Recognition of a Putative Minor Tail Protein by a Helical Minibinder

This site on a putative minor tail protein posed a problem of mixed chemistry: a binder had to cover aliphatic and aromatic side chains while accommodating the charged groups around them. Burying hydrocarbon is generally favorable, whereas burying a charge without a partner is costly.

Target sequence: MRKLFLPPNEQDYNPTLGDGLITQQLTAGMPRQRRNFIGATHSVPLSWSLDIDQMELLLAFYFANQYDPQPFLMDLILDYTEIKEYQIAFIGALRWSKQGNLWRANIDAVAKPSPRNPDDDDQVIEAWRLGLIQASPSLEKLANKAAADALEPFL

Starting minibinder, 94 residues: SVEEKKREIKGVIILHQFLFMVAFLRAMQKEEDEEKYQRGSDLLQENMDELNELLDFYMNATPEEEEEVLGVDVEELDEALKARLKEFEEALAQ

The two are predicted to dock like this:
Amino acid sequence: MRKLFLPPNEQDYNPTLGDGLITQQLTAGMPRQRRNFIGATHSVPLSWSLDIDQMELLLAFYFANQYDPQPFLMDLILDYTEIKEYQIAFIGALRWSKQGNLWRANIDAVAKPSPRNPDDDDQVIEAWRLGLIQASPSLEKLANKAAADALEPFL
Amino acid sequence: SVEEKKREIKGVIILHQFLFMVAFLRAMQKEEDEEKYQRGSDLLQENMDELNELLDFYMNATPEEEEEVLGVDVEELDEALKARLKEFEEALAQ
């Protein structure tokens, strides 16, 4: 599987997470919801600001995918707060323009969701309920002190 | 087979679409004259449109058109597109 190593611009990086729920609106009260087992992909608008060599790489990747369309890999921040590897598919045509000596390119894409662990998600929710995250500066100081103490013999 | 010939034709056309785009990018990298840049961009679009029409014709050939697909000499197609690319490069230099 090919991998695209061009990190997209952060400024125009506005993904939409896939809605894993079927929601039925009622005339009154809370909506009814159930899990959607189809179409929970994320929408990922990608853009780049590239020099000519990077633009040649993007074009080569785009046309290779036109000839042999397959999912490919990218490192993104998407359904986790850190960089992870995602399976991506381009949607539609690559668009580009020249701004001075810089090439700007954009294309829409979809991403396959990362697996999530419900227990980990519940732990985050519980930590906020118990106020542990709101005390995070104090806990961060303690964690940093513990790490520094562990490294002290090597400093 | 028709499918094998289509695959070969597609490969040549897609390769040349890439080569046209690269030729444009290299020629226009430092171009500051807006009129010359726009003429080059319009010429690129014309060539890309023609390559897309050629691709669509062969990929979507009707059963009546499959004999035309089978009759394509892929090396002659490649040479014709190389000649067209050279003309495009010369036009960009003007």

The binder's first helix lay across the target's helical residues Ile52, Leu59, Phe63 and Tyr67 and reached its strand residues Trp96 and Trp103, while the second helix met the target's Trp96 and Lys98. All structures were computed, and every effect described reflects a model's assessment of the interface rather than a measurement. Each variant carried two swaps in the binder and was compared with the incumbent, the best design up to that point.

1. Leu25Met with Met28Tyr came out far behind in the prediction. Leu25, on the first helix, had nestled among the target's Ile52, Met55, Leu59, Trp96 and Trp103, while Met28 only grazed its Lys98. The variant could not be placed reliably. Flexible methionine may have filled that hydrophobic hollow poorly, though the bulky tyrosine could also have been responsible.

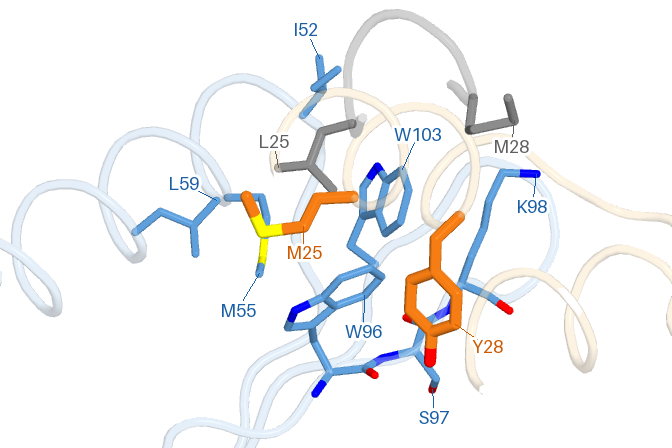
Leu25Met and Met28Tyr laid onto the earlier pose near the target's Leu59, Trp96 and Lys98, with old side chains gray, new ones orange and target residues blue. In every panel, a dashed line is a polar contact in that particular model; the discussion ignores those that don't recur across predictions.

2. Met21Ile with Arg26Pro also finished far behind, without a dependable pose. Met21 had lain against the target's Leu59, Phe63 and Trp96, and Arg26 had touched its Ile52 and formed salt bridges with Asp53 and Glu56. Proline removed that charge and, lacking an amide hydrogen, probably disturbed the helix.

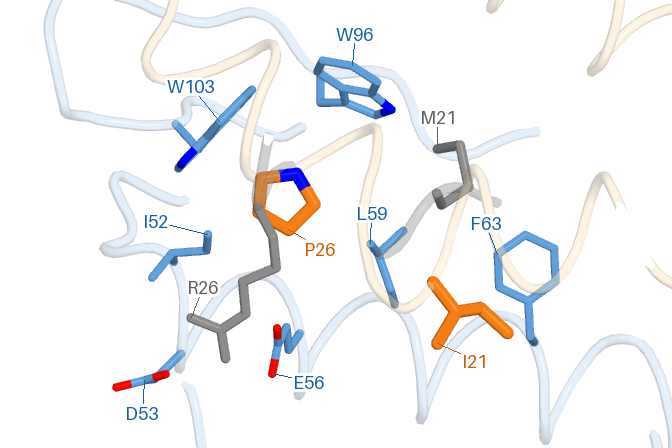
Met21Ile and Arg26Pro laid onto the earlier pose near the target's Asp53, Glu56, Phe63 and Trp96.

3. The prediction put Leu25Met with Gln29Asn far behind. Gln29, near the end of the first helix, had rested on the target's Ile52 and hydrogen-bonded to its Trp103. No trustworthy pose emerged. Methionine at 25 had now featured in two losses, which cast suspicion on it without clearing the shorter amide.

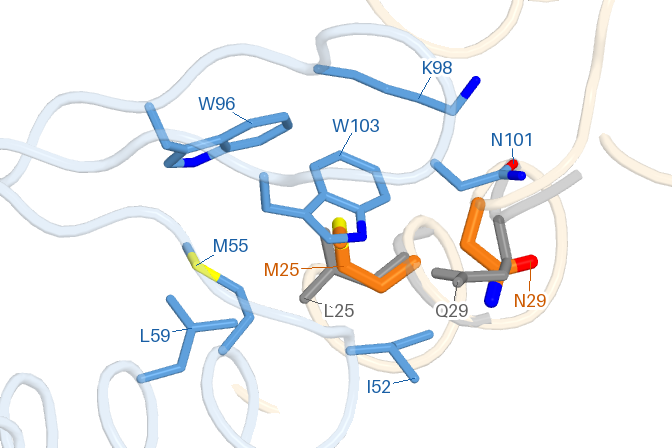
Leu25Met and Gln29Asn laid onto the earlier pose near the target's Ile52, Leu59 and Trp103.

4. Gln29Asp with Tyr37Phe came out ahead in the prediction and became the incumbent. Asp29 kept the contact with the target's Ile52 and the hydrogen bond to Trp103, and added a backbone hydrogen bond with Lys98. On the second helix, Phe37 retained tyrosine's contact with the target's Lys98 and also reached Trp103, while binder Ile14 gained the target's Gln66. Carboxylates are good acceptors for an indole NH, and losing a hydroxyl may have eased ring packing, but neither swap could be credited alone.

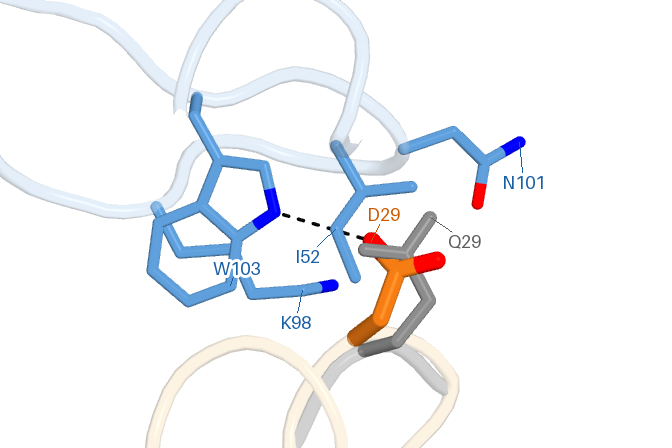
Gln29Asp beside the target's Ile52, Lys98, Asn101 and Trp103.

5. Phe18Leu with Glu31Lys fell far behind the new incumbent and yielded no reliable pose. Phe18, midway along the first helix, had covered the target's Glu56, Leu59, Ala60 and Phe63, a surface that leucine perhaps matched less well. The charge reversal at loop position 31, next to the target's Lys98, may also have introduced repulsion.

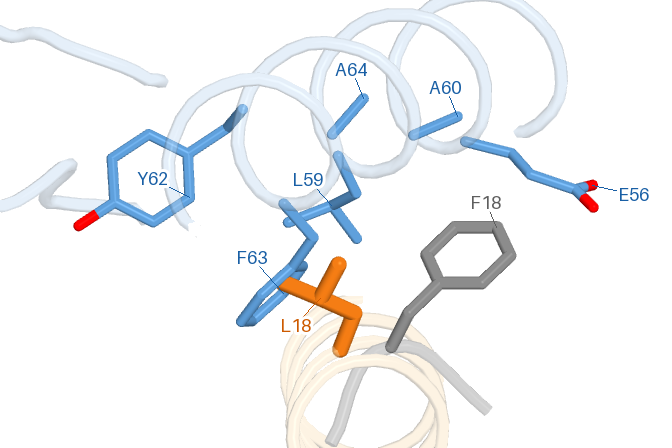
Phe18Leu laid onto the earlier pose near the target's Leu59, Ala60 and Phe63.

6. For Gln17Ile with Val22Ala, the predicted result was again far behind. Both sat in the first helix, Gln17 against the target's Phe63 and Val22 against its Glu56. One swap removed a polar group and the other trimmed a packing surface, but with the pose uncertain, the contacts could not explain so large a loss.

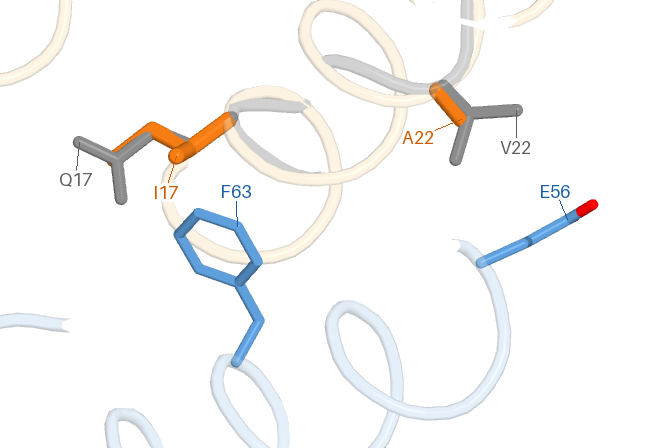
Gln17Ile and Val22Ala laid onto the earlier pose near the target's Glu56 and Phe63.

7. Met28Gln with Leu44Pro trailed far behind, and its placement was uncertain. Met28 had only brushed the target's Lys98 and Trp103, whereas Leu44 had pressed on its Trp96 from the second helix. Proline was the likelier cause, since it could both kink that helix and uncover the indole.

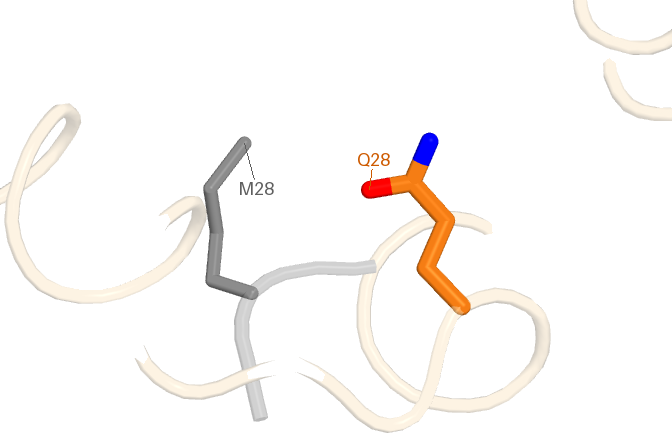
Met28Gln laid onto the earlier pose, with no target residue close enough to be drawn.

8. Gly11Ser with Phe18Tyr came out behind in the prediction. Ser11 rested on the target's Tyr67, which glycine had scarcely reached from the first helix. Tyr18 kept the target's Leu59, Ala60 and Phe63 but lost Glu56. Its hydroxyl may have been awkward on this largely nonpolar surface, or serine may have crowded Tyr67.

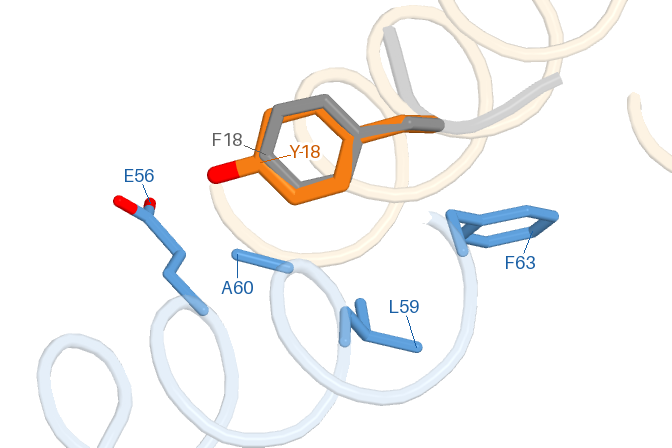
Phe18Tyr beside the target's Glu56, Leu59, Ala60 and Phe63.

9. Val22Ile with Arg26Ile landed far behind, with no credible pose. Val22 had touched the target's Glu56, and Arg26 had paired with that carboxylate while leaning on Ile52. Isoleucine at 26 could offer hydrocarbon but no countercharge. As with proline there, the missing salt bridge was a plausible cause, although neither swap was isolated.

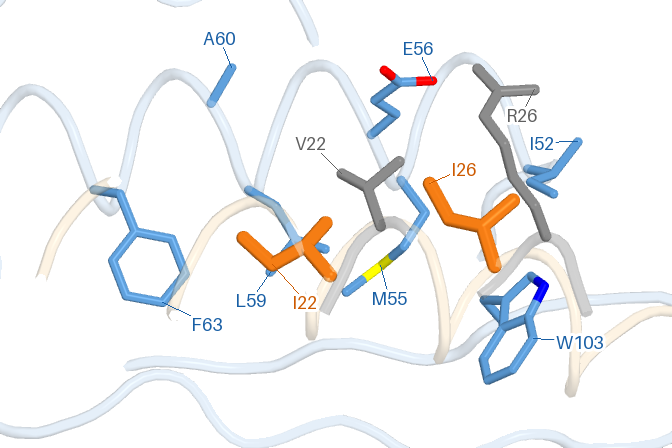
Arg26Ile and Val22Ile laid onto the earlier pose near the target's Ile52 and Glu56.

10. Leu25Val with Asp29Asn ended far behind in the prediction and could not be positioned with confidence. Valine was perhaps too short for the hollow between the target's Met55, Leu59 and Trp103. Asparagine kept the size of Asp29 but removed its charge, possibly weakening the hydrogen bond to the target's Trp103.

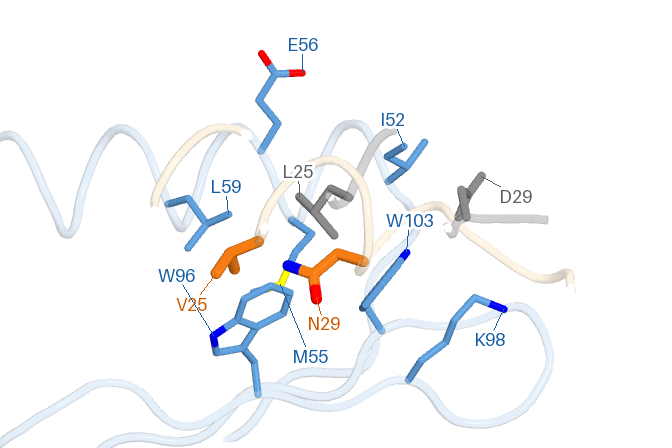
Leu25Val and Asp29Asn laid onto the earlier pose near the target's Met55, Leu59, Lys98 and Trp103.

11. The prediction placed Gly11Leu with Phe18Trp far behind. Leu11 met the target's Tyr67, and Trp18 kept all of phenylalanine's partners. Binder Lys10 gained a hydrogen bond to the target's Gln66 backbone, and binder Met48 reached the target's Phe63. However, Ile14 lost the target's Gln66 and Leu25 lost its Trp96. The added bulk may have unsettled the helix despite the new contacts.

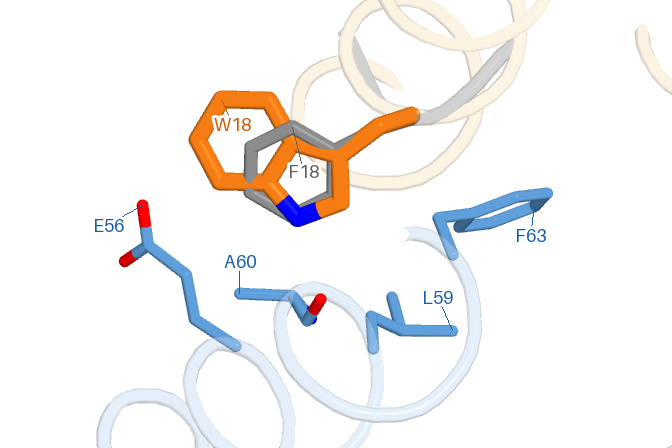
Phe18Trp beside the target's Glu56, Leu59, Ala60 and Phe63.

12. Gly11Pro with Ile14Val came out far behind as well. Pro11 touched the target's Tyr67, while the shorter Val14 kept its Phe63 and Tyr67 but gave up Gln66. The pose shifted, and binder Leu25 parted from the target's Trp96. Proline may have distorted the first helix, compounding the reduced reach at 14.

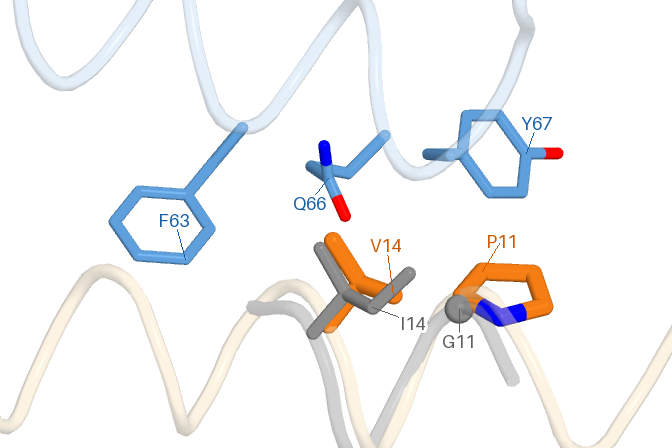
Ile14Val and Gly11Pro beside the target's Phe63, Gln66 and Tyr67.

13. Lys10Glu with Leu25Ile moved ahead in the prediction and became the incumbent. Early in the first helix, Glu10 stayed against the target's Tyr67 but exchanged lysine's hydrogen bond to that residue's backbone for a salt bridge with the target's Arg32. Ile25 kept the target's Ile52, Met55, Leu59 and Trp103, trading Trp96 for Glu56. As the pose shifted, binder Arg7 bonded to the Tyr67 backbone and binder Met21 reached the target's Ala28. The new charge pair and isoleucine's different branching could each have helped. Evidently, losing Trp96 from position 25 did not by itself make a variant worse.

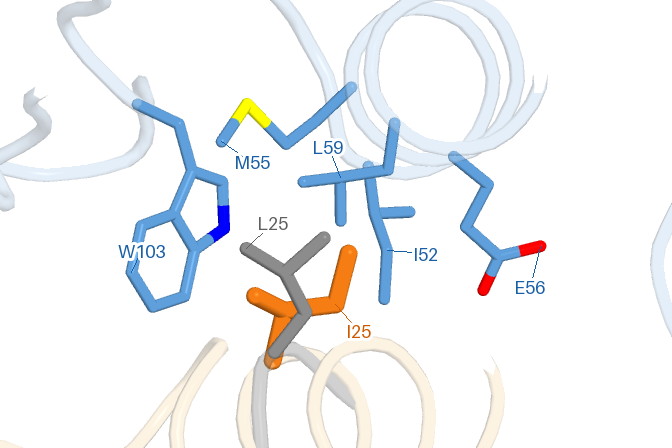
Leu25Ile, with the old binder laid onto the new pose, beside the target's Ile52, Met55, Glu56, Leu59 and Trp103.

14. Ile14Met with Asp29Met dropped far behind. Ile14 had lain on the target's Phe63, Gln66 and Tyr67, and Asp29 had hydrogen-bonded with its Lys98 and Trp103. The binder took a different pose, with Met14 grazing the target's Lys112 and Met29 on its Ile91. Methionine could not replace the carboxylate's hydrogen bonding, which may have helped dislodge the helix.

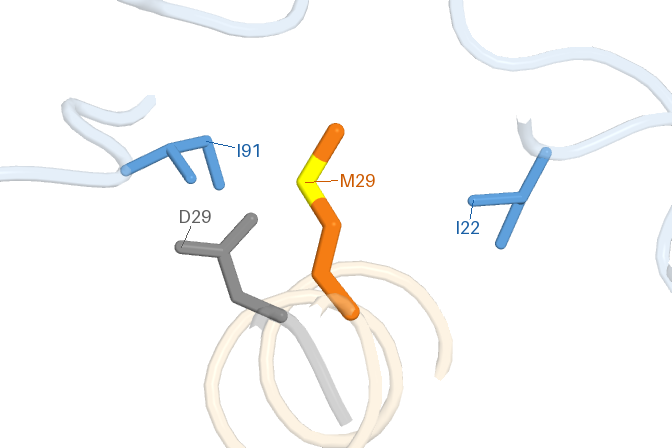
Asp29Met, with the old binder laid onto the new pose, near the target's Ile22 and Ile91.

15. Ile14Val with Phe18Ile came out far behind in the prediction, lacking a reliable pose. The original residues had both pressed on the target's Phe63, with Phe18 also covering its Leu59 and Ala60. Shrinking both probably left this patch poorly covered.

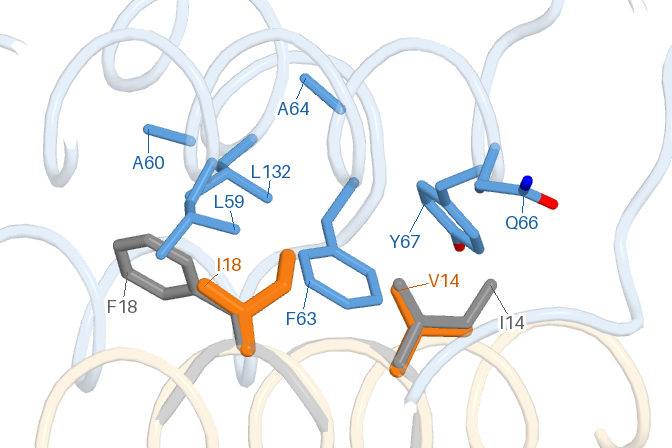
Phe18Ile and Ile14Val laid onto the earlier pose near the target's Leu59, Ala60, Phe63 and Tyr67.

The best design was variant 13, carrying Gln29Asp, Tyr37Phe, Lys10Glu and Leu25Ile. It came out far ahead of the starting design in the prediction, with a confidently modelled interface.

Final sequence: SVEEKKREIEGVIILHQFLFMVAFIRAMDKEEDEEKFQRGSDLLQENMDELNELLDFYMNATPEEEEEVLGVDVEELDEALKARLKEFEEALAQ

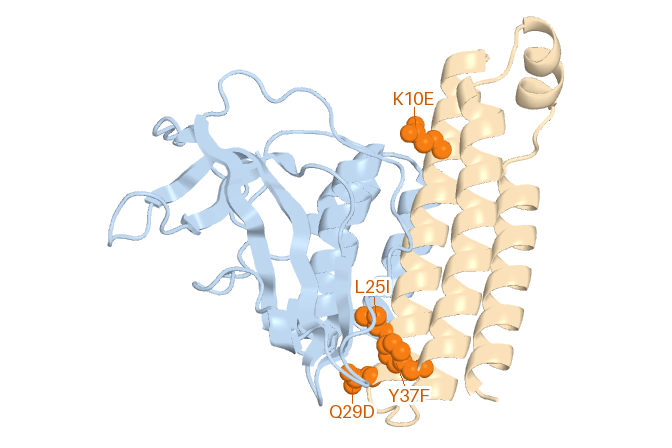
The final complex, with the target pale blue, the binder pale orange and side chains that differ from the start as orange spheres.

The predictions favored a closely fitted hydrophobic stripe on the binder: Ile14 against the target's Phe63 and Tyr67, Phe18 over Leu59 and Ala60, Met21 between Phe63 and Trp96, and isoleucine or leucine at 25 among Ile52, Met55 and Trp103. From the second helix, Phe37 and Leu44 covered the target's Trp103 and Trp96, respectively. Around this core, the predictions favored polar partners: an acid at 10 for the target's Arg32, arginine at 26 for its Glu56, and aspartate at 29 for its Trp103 and Lys98, with binder Arg7 bonding to the target's Tyr67.

Since swaps always came in pairs, single-position preferences remained inferences. With that reservation, the predictions argued against proline in the contacting helices, departures from Gly11, Ile14, Phe18 or Val22, methionine or valine at 25, asparagine or methionine at 29, and loss of the positive charge at 26.